Substitutions in a minibinder for a bacterial transcriptional activator

The target is the bacterial transcriptional activator of benzoate metabolism protein, or possibly one domain of it.

Target sequence: MNISEFATRSGVSADTLRYYEKIGVLRQTARNASGHRVFDSRDLDWIAFVLRLKATAMPLADIRRYAELRAQGESTFGERRQMLETHVRYLEERIARDRDHLRNLHAKIAFYAQNDPA

Starting minibinder, 92 residues: GDADAAILREAYASILSVLEQGSDNDDDDDAVIAYIVKRRSKKLSPRGRRILSSFGEAIFRFRRENRGRHEPYDDIAVLRAFKREFLGEIAQ

A model of the two together, with the target as the first chain:
């Protein structure tokens, strides 16, 4: 598929896709005989995964490193697993902090409900 | 002109896409937006470049002044208000 169709299917603008290619998050795209970029279903799977990592606050520098390792094939499975495990620990810590904040807000609400001078 | 207006509309749409998919990584999103502004500016007339530069500066100023307090909706609202001004200016 061309870049316009890929942008539509991925939900990522063509400008953003070109930036990702420039910095190495998206592989350098093969070109057809007419010189146009060609994308396939593996590229759709990859960009969907990139968007999930981005949505969980993984920096593009780390996503770029993951992409570099992915391009090297199965020899980097262990290193890529380690990167994702580290990111999961970060997310677990963030979720725990948010749960603590939520508990504190509930306690504050209960205090006001119990002590309302109305 | 009409050519500038099309390029500016596409730049707006691309920047809006970045902000809608925004994350806690403001520096990364700023880098994408800066790339869009730079790339699209090359195809604009001198007047079009001034419009896009002013637009970029307003977005970056707002984001810098409100870092840590941003919601994606706040950024989008600023972008839409700015687009209304720029599209009206181009049409005139």
């Amino acid at each position: 598929m061309n870049i316009s169709e890929f942008a539509t299917r991925s939900g990522v603008s063509a400008d953003t896709l070109r930036y990702y290619e420039k910095i190495g998050v998206l592989r350098q795209t093969a070109r057809n005989a007419s010189g146009h970029r060609v994308f396939d279903s593996r590229d759709l799977d990859w960009i969907a995964f990139v968007l999930r990592l981005k949505a969980t606050a993984m920096p593009l520098a780390d996503i770029r490193r993951y992409a570099e390792l992915r391009a090297q094939g199965e020899s980097t499975f262990g290193e890529r697993r380690q990167m994702l495990e580290t990111h999961v620990r970060y997310l677990e810590e963030r979720i725990a902090r948010d749960r603590d904040h939520l508990r504190n807000l509930h306690a504050k609400i209960a205090f006001y409900a119990q002590n309302d001078p109305a | 002109g009409d050519a500038d207006a099309a390029i500016l509309r596409e730049a707006y749409a691309s920047i809006l896409s970045v902000l809608e998919q925004g994350s806690d990584n403001d520096d990364d999103d700023d880098a994408v937006i800066a790339y869009i502004v730079k790339r699209r500016s090359k195809k604009l007339s001198p007047r079009g470049r001034r419009i896009l530069s002013s637009f970029g500066e307003a977005i970056f100023r707002f984001r810098r002044e409100n870092r840590g307090r941003h919601e994606p909706y706040d950024d989008i609202a600023v972008l839409r208000a700015f687009k209304r001004e720029f599209l009206g200016e181009i049409a005139q």

Every structure and every verdict on binding here comes from computation, not from experiment.

Q: With the starting minibinder as the parent sequence, what do S17A, Y35D and R40I do?

A: The design is strongly disfavored by the calculation. In the parent, binder Y35 lies against target R18, Y19 and K22, and binder R40 forms a salt bridge with target D15, while S17 only grazes the target. The variant cannot be placed reliably. Removing the ring and the positive charge is a plausible cause, though their effects cannot be separated.

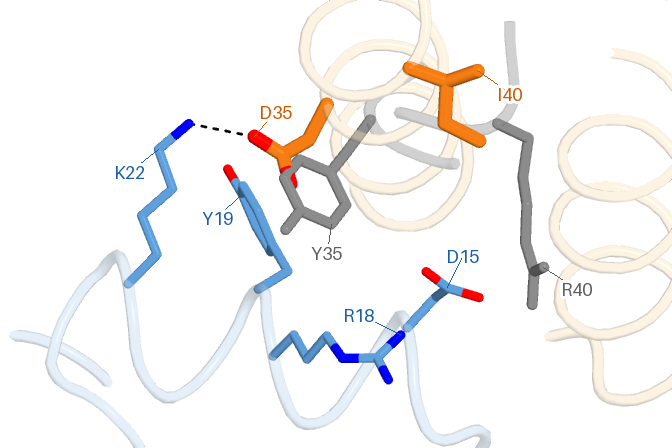
Y35D and R40I near target D15, R18, Y19 and K22, with old side chains gray, new ones orange and target residues blue. The close-ups each come from a single predicted structure, whose polar contacts are dashed; the description keeps to bonds found in a majority of the models.

Q: How does V32E alone compare with the same parent?

A: It outperforms the parent in silico and is carried forward. The valine, in binder helix 2, rests on target T16 and Y19. Glutamate keeps that packing and adds a hydrogen bond to T16 and a salt bridge with target K54. Its methylene groups probably stand in for valine while its carboxylate reaches polar partners.

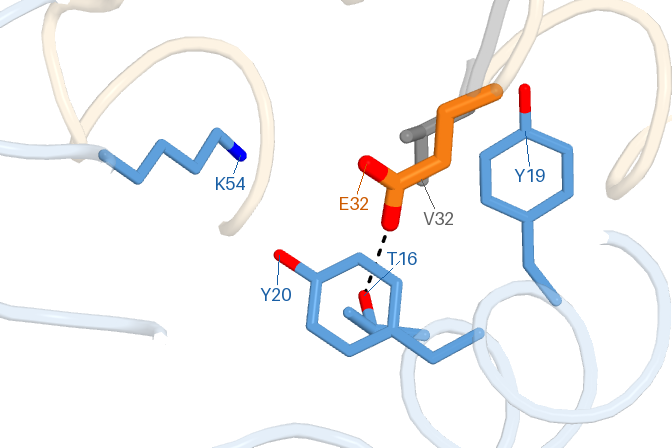
V32E beside target T16, Y19, Y20 and K54.

Q: What follows from adding S17Q, S23G and F86H?

A: Together they are expected to enhance affinity, and all join the parent sequence. In binder helix 1, Q17 hydrogen-bonds to the backbone of target G11 and S13 and leans on V12, a stretch the shorter serine did not steadily engage. Neither G23 nor H86 holds the target, so glutamine's reach is the visible explanation, although it is not tested alone.

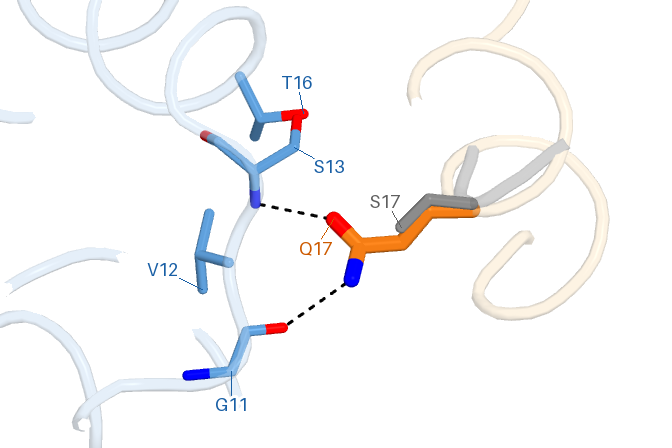
S17Q beside target G11, V12, S13 and T16.

Q: How does a design with E10Q, Y35E and R40K fare?

A: By the model, it is less likely to bind. Binder K40 preserves the salt bridge with target D15, and position 10 stays peripheral. Binder E35 touches target Y19 and pairs with K22, but lacks tyrosine's packing against R18, and binder K38 now sits near the like charge of K22. The new charge pair may be a poor trade for a broad ring.

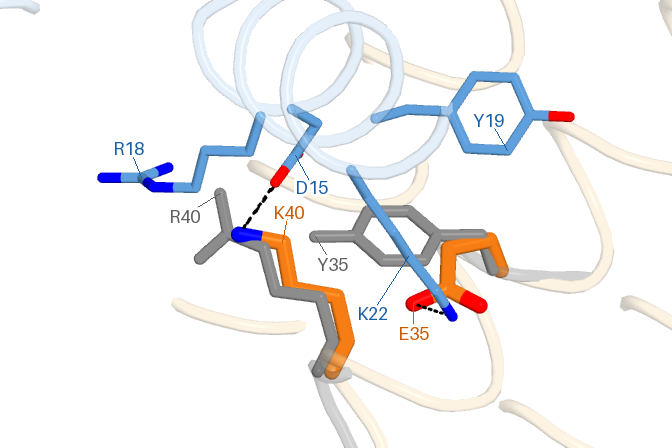
Y35E and R40K with target D15, R18, Y19 and K22.

Q: What is the effect of D28I, in binder helix 2?

A: This substitution is expected to reduce affinity. The aspartate touches target L60 and hydrogen-bonds to its backbone, whereas isoleucine makes no lasting contact. Binder D24 also loses target A57 and R94, and binder D29 loses its salt bridge with target K54. The backbone bond, which a hydrocarbon side chain cannot make, probably helps seat this whole segment.

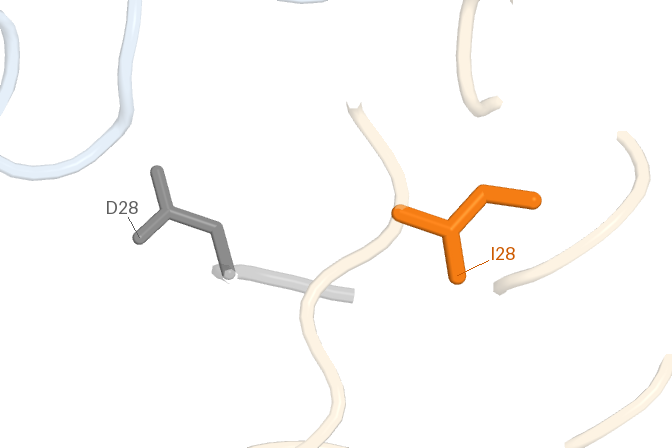
D28I, with the old binder laid onto the new pose and no target residue near enough to draw.

Q: What happens with S14L, A31Q and E32S?

A: The design underperforms badly in silico, and no dependable complex emerges. In the parent, binder S14 hydrogen-bonds to target D15, and binder E32 bonds to target T16 while lying against Y19, which binder A31 only brushes. Leucine has no hydroxyl and serine lacks glutamate's reach, so either could contribute.

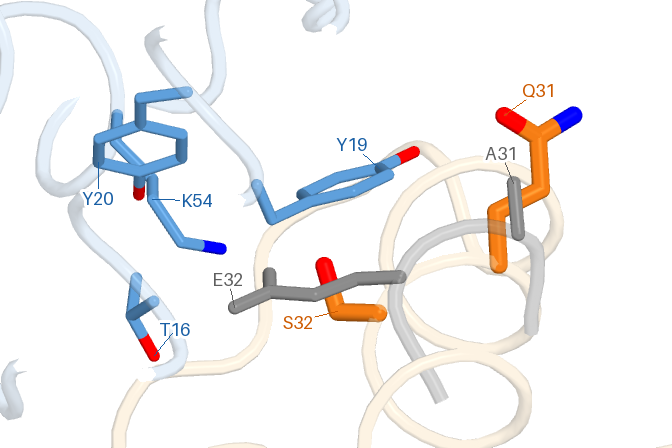
E32S and A31Q near target T16, Y19, Y20 and K54.

Q: And if E10Q and Y35E are combined with A31S?

A: The calculation disfavors this design by a wide margin. Binder positions 10 and 31 remain at the fringe. Again E35 exchanges packing against target R18 for a salt bridge with target K22, and binder K38 comes near K22. The repeat suggests that tyrosine suits this patch, but the contacts do not explain the larger loss.

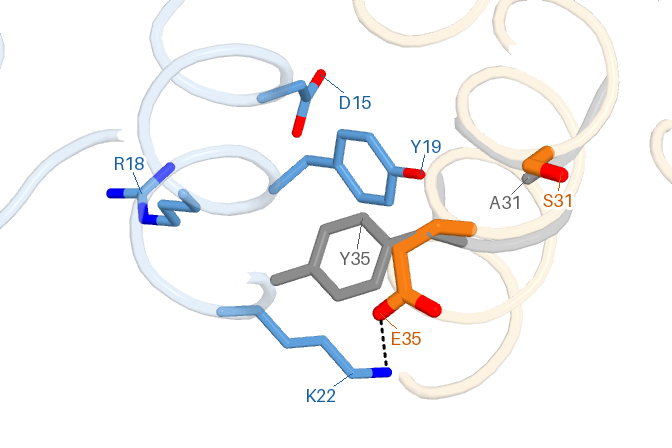
Y35E and A31S with target D15, R18, Y19 and K22.

Q: What do F62A in binder helix 3 and D75P and K83Y in helix 4 do?

A: They are favored by the calculation, and the design becomes the parent sequence. None of these positions has a lasting target contact before or after, and binder D24 even loses its packing against target A57. The contacts offer no explanation, though an effect on the binder's own fold is possible.

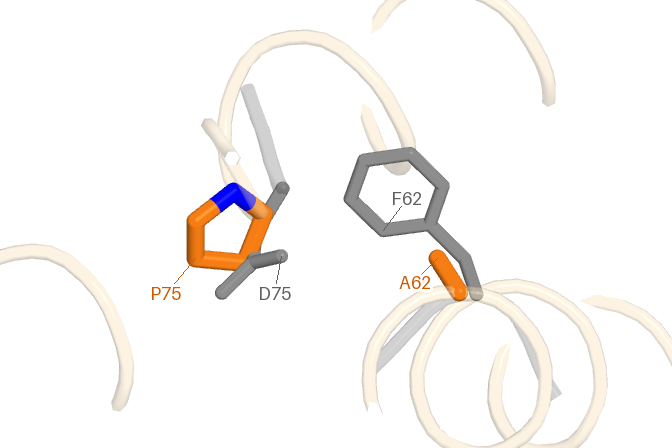
F62A and D75P, with no target residue close enough to show.

Q: How do Q17M, D28K and R39Y compare with this parent?

A: They are expected to reduce affinity greatly, and the model finds no trustworthy placement. Methionine cannot reproduce glutamine's bonds to the backbone of target G11 and S13. Lysine reverses the charge that met the backbone of target L60, and tyrosine replaces an arginine lying along target R18. Losing backbone bonds at separate sites is a reasonable but unproven cause.

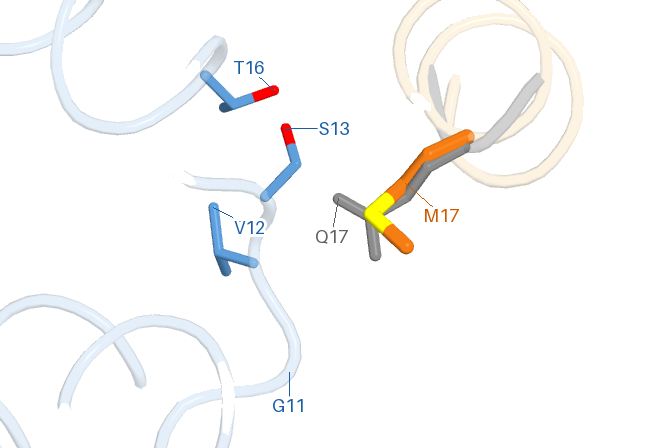
Q17M, laid onto the earlier design's pose, with target G11, V12, S13 and T16.

Q: What comes of Q17D, E32A and A81E?

A: The model rates this design much less likely to bind. Binder D17 still bonds to the backbone of target S13 but gives up G11 and V12. Binder A32 retains target Y19 and loses T16. E81 makes no steady contact, and binder D24 regains target A57. Shortening the side chains at 17 and 32 probably leaves too little reach.

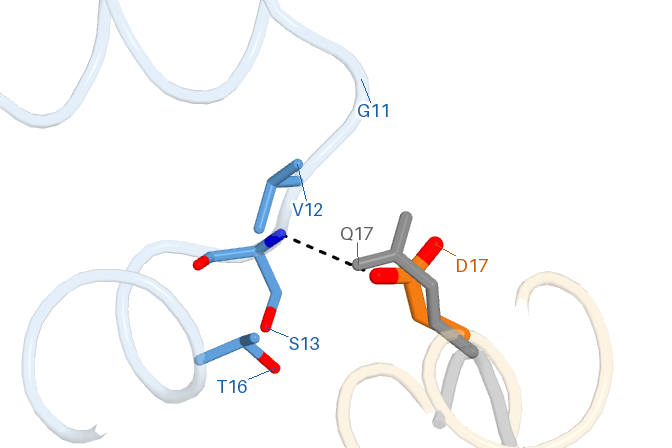
Q17D beside target G11, V12, S13 and T16.

Q: What does I7V, in binder helix 1, do?

A: It performs about the same in silico, and the parent keeps I7. Neither side chain steadily touches the target, so trimming one carbon here has no evident bearing on the interface.

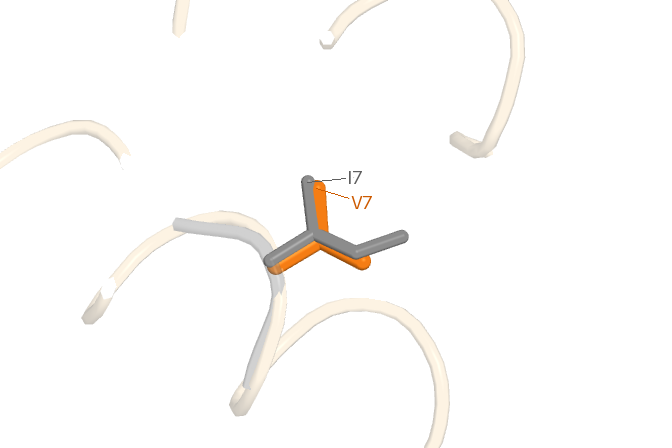
I7V, with no target residue near enough to draw.

Q: How does S14T, in the same helix, fare?

A: It underperforms in silico. Threonine keeps serine's hydrogen bond and packing with target D15, but binder Q17 no longer rests on target V12. The added methyl group may shift the helix enough to disturb a neighbor one turn away.

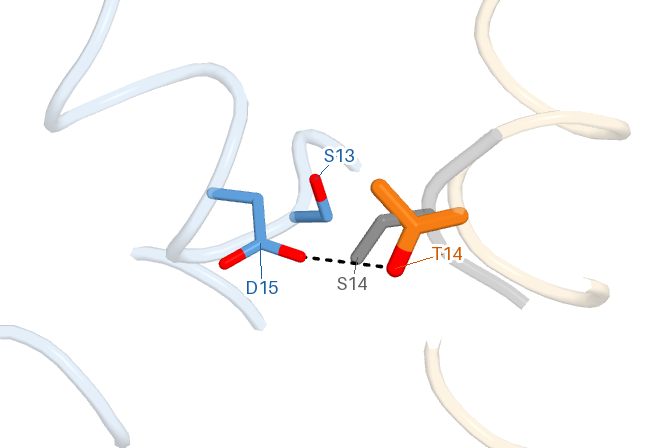
S14T beside target S13 and D15.

Q: What is the result of I36F, R39K and R40A in binder helix 2?

A: A large reduction in affinity is expected. Binder F36 still lies against target D15. Alanine removes R40's salt bridge to D15, while binder K39 forms its own and stays near the like charge of target R18. Binder Q17 also loses its backbone bonds to target G11 and S13 and its packing with V12. Reshaping the group around D15 may therefore displace helix 1, though no single substitution can be blamed.

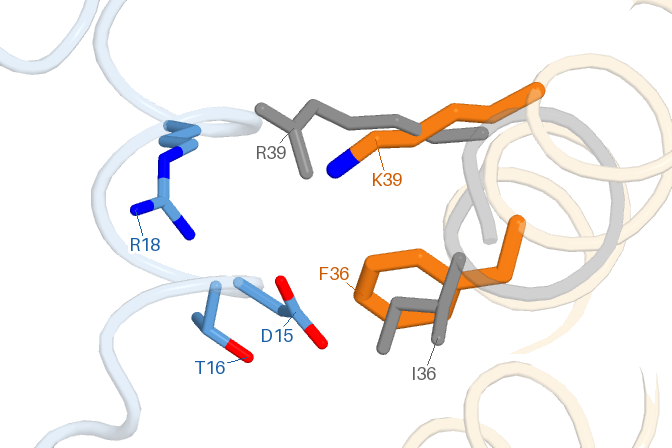
R39K and I36F with target D15, T16 and R18.

Q: What about D24Y and N25Q in the binder loop, together with D28M?

A: The design is heavily disfavored by the calculation. Binder Y24 trades a salt bridge with target R94 for packing against A57 and R94, and binder Q25 gains a bond to the A57 backbone. Binder M28 touches target K54 and L60 but lacks the bond to the L60 backbone. Given the D28I result, that loss may outweigh the added contacts.

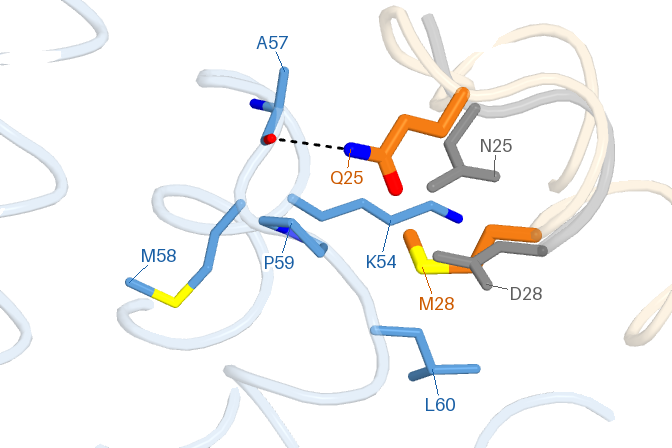
D28M and N25Q near target K54, A57, M58, P59 and L60.

Q: How does a design with D24G, G68E and F82K compare?

A: It is more likely to bind, by the model, and all three substitutions are carried forward. Glycine gives up the salt bridge with target R94, so that pairing appears dispensable. Binder positions 68 and 82, in helices 3 and 4, have no steady target contact in either form. The contacts do not account for the gain.

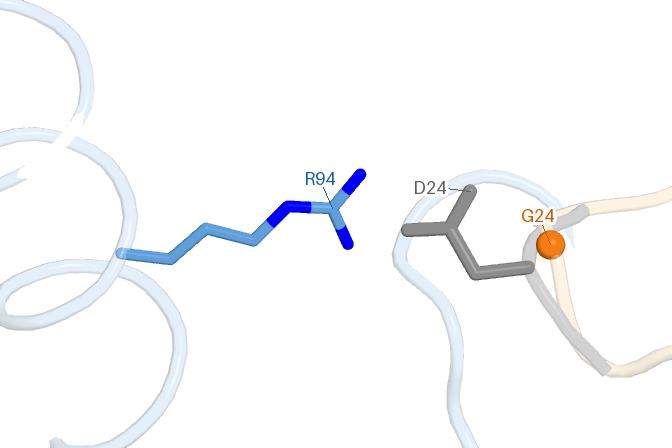
D24G with target R94.

Q: What does E32D do to this parent sequence?

A: It underperforms by a large margin in silico. Aspartate keeps the hydrogen bond to target T16 and the packing with T16 and Y19, but the salt bridge with target K54 disappears. Binder Q17 picks up packing against target S13. The shorter side chain probably holds a negative charge in the interface without reaching the lysine that would offset it.

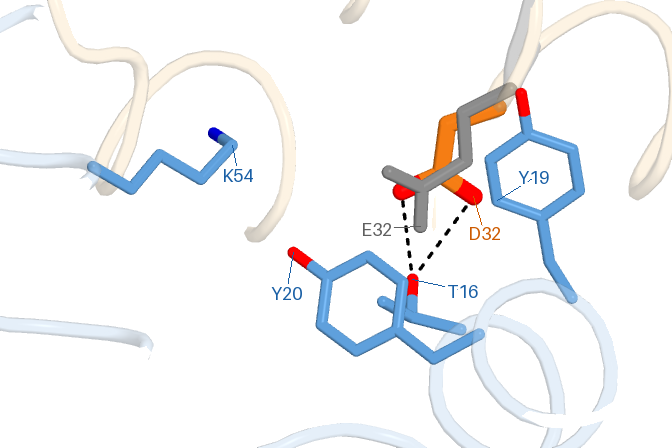
E32D beside target T16, Y19, Y20 and K54.

Q: What is the effect of G23N, E32Q and K38E?

A: The calculation disfavors them. Binder Q32 still hydrogen-bonds to target T16 and touches Y19, but loses its packing with T16 and, being neutral, the salt bridge with target K54. Binder N23 only skims the target, and position 38 has no steady contact. The change at 32 is the likeliest cause, though it is not isolated.

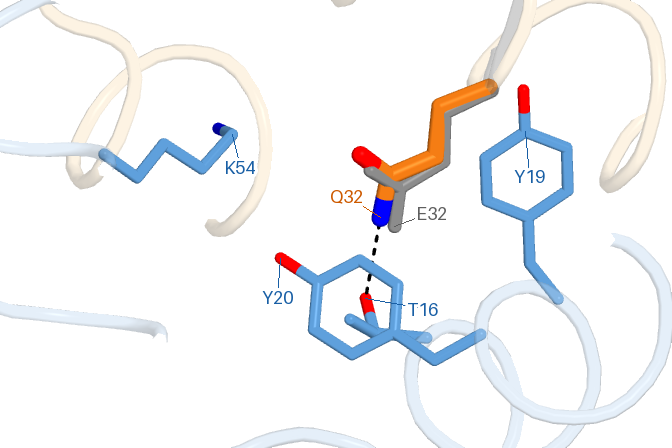
E32Q beside target T16, Y19, Y20 and K54.

Q: How do Q17G, E32I and Y73F fare together?

A: Predicted affinity is about unchanged, and the parent sequence stays. Glycine loses the contacts with target G11, V12 and S13, while binder position 73 remains uninvolved. Binder I32 forgoes the hydrogen bond and salt bridge but nestles against target T16, Y19 and now L60. This wider nonpolar contact may make up for the losses, suggesting another way to fill the site.

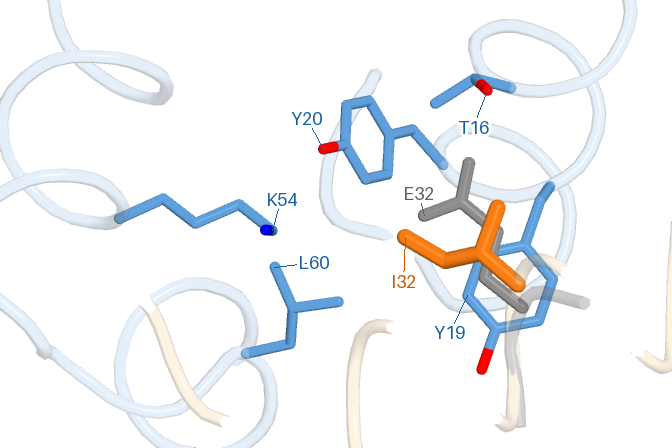
E32I among target T16, Y19, Y20, K54 and L60.

Q: What happens with E32L, Y35I and R40K?

A: By the model, this design is far less likely to bind. Binder L32 meets target T16 and Y19 with neither glutamate's polar bonds nor isoleucine's contact with L60. Binder I35 keeps target Y19 but loses R18 and K22, while binder K40 maintains the salt bridge with target D15. Nonpolar character alone seems insufficient, although the shares of the three substitutions are unknown.

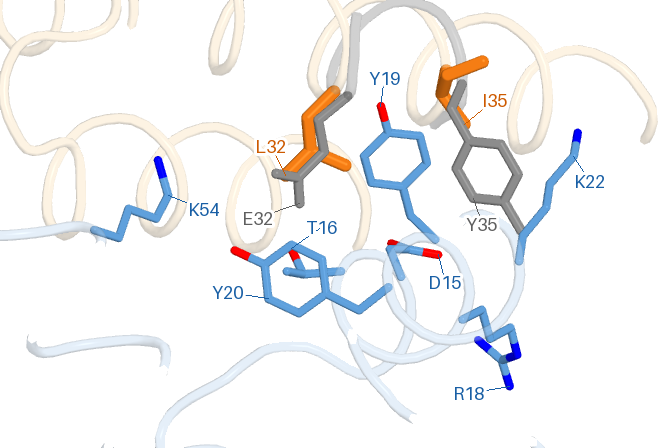
E32L and Y35I with target D15, T16, R18, Y19, Y20, K22 and K54.

The best design overall carries S17Q, S23G, D24G, V32E, F62A, G68E, D75P, F82K, K83Y and F86H. It far outperforms the starting minibinder in silico, and its interface is predicted with confidence.

Final sequence: GDADAAILREAYASILQVLEQGGGNDDDDDAEIAYIVKRRSKKLSPRGRRILSSFGEAIFRARRENRERHEPYDPIAVLRAKYREHLGEIAQ

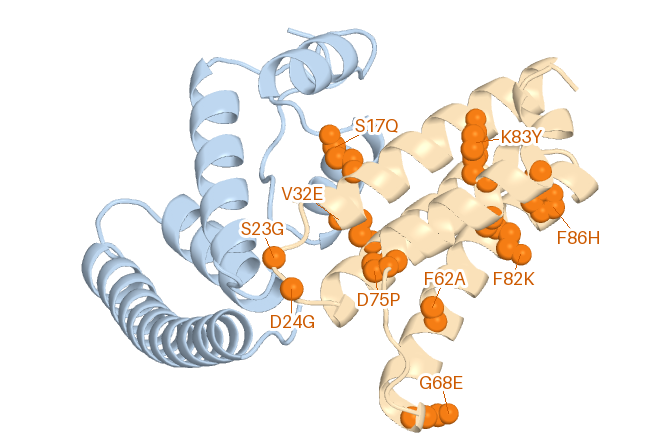
The whole final complex, with the target pale blue, the binder pale orange and side chains that differ from the start as orange spheres.

The predictions favor an interface carried by binder helices 1 and 2. Around target D15, they favor a small hydroxyl at binder position 14, isoleucine packing at 36 and a positive charge at 40. Lysine keeps that last salt bridge, but appears only in disfavored combinations. Glutamine at binder position 17 reaches the backbone of target G11 and S13, although one design holds level without it.

At binder position 28, the model prefers aspartate bonded to the backbone of target L60, with neighboring D29 paired to target K54. Binder position 32 does well with glutamate, which spans target T16, Y19 and K54, and isoleucine reaching L60 is a possible alternative. Binder position 35 appears to need a broad ring such as tyrosine across target R18, Y19 and K22, with binder R39 also lying along R18.

The clearest substitutions to avoid, each disfavored alone, are E32D, D28I and S14T. Every design that replaces Y35 or removes the charge at 40 also underperforms in silico, always alongside other changes. The salt bridge to target R94 appears optional, and some computed gains have no visible source at the interface. Overall, the predictions favor side chains of suitable length and shape at these central positions over extra contacts at the edge.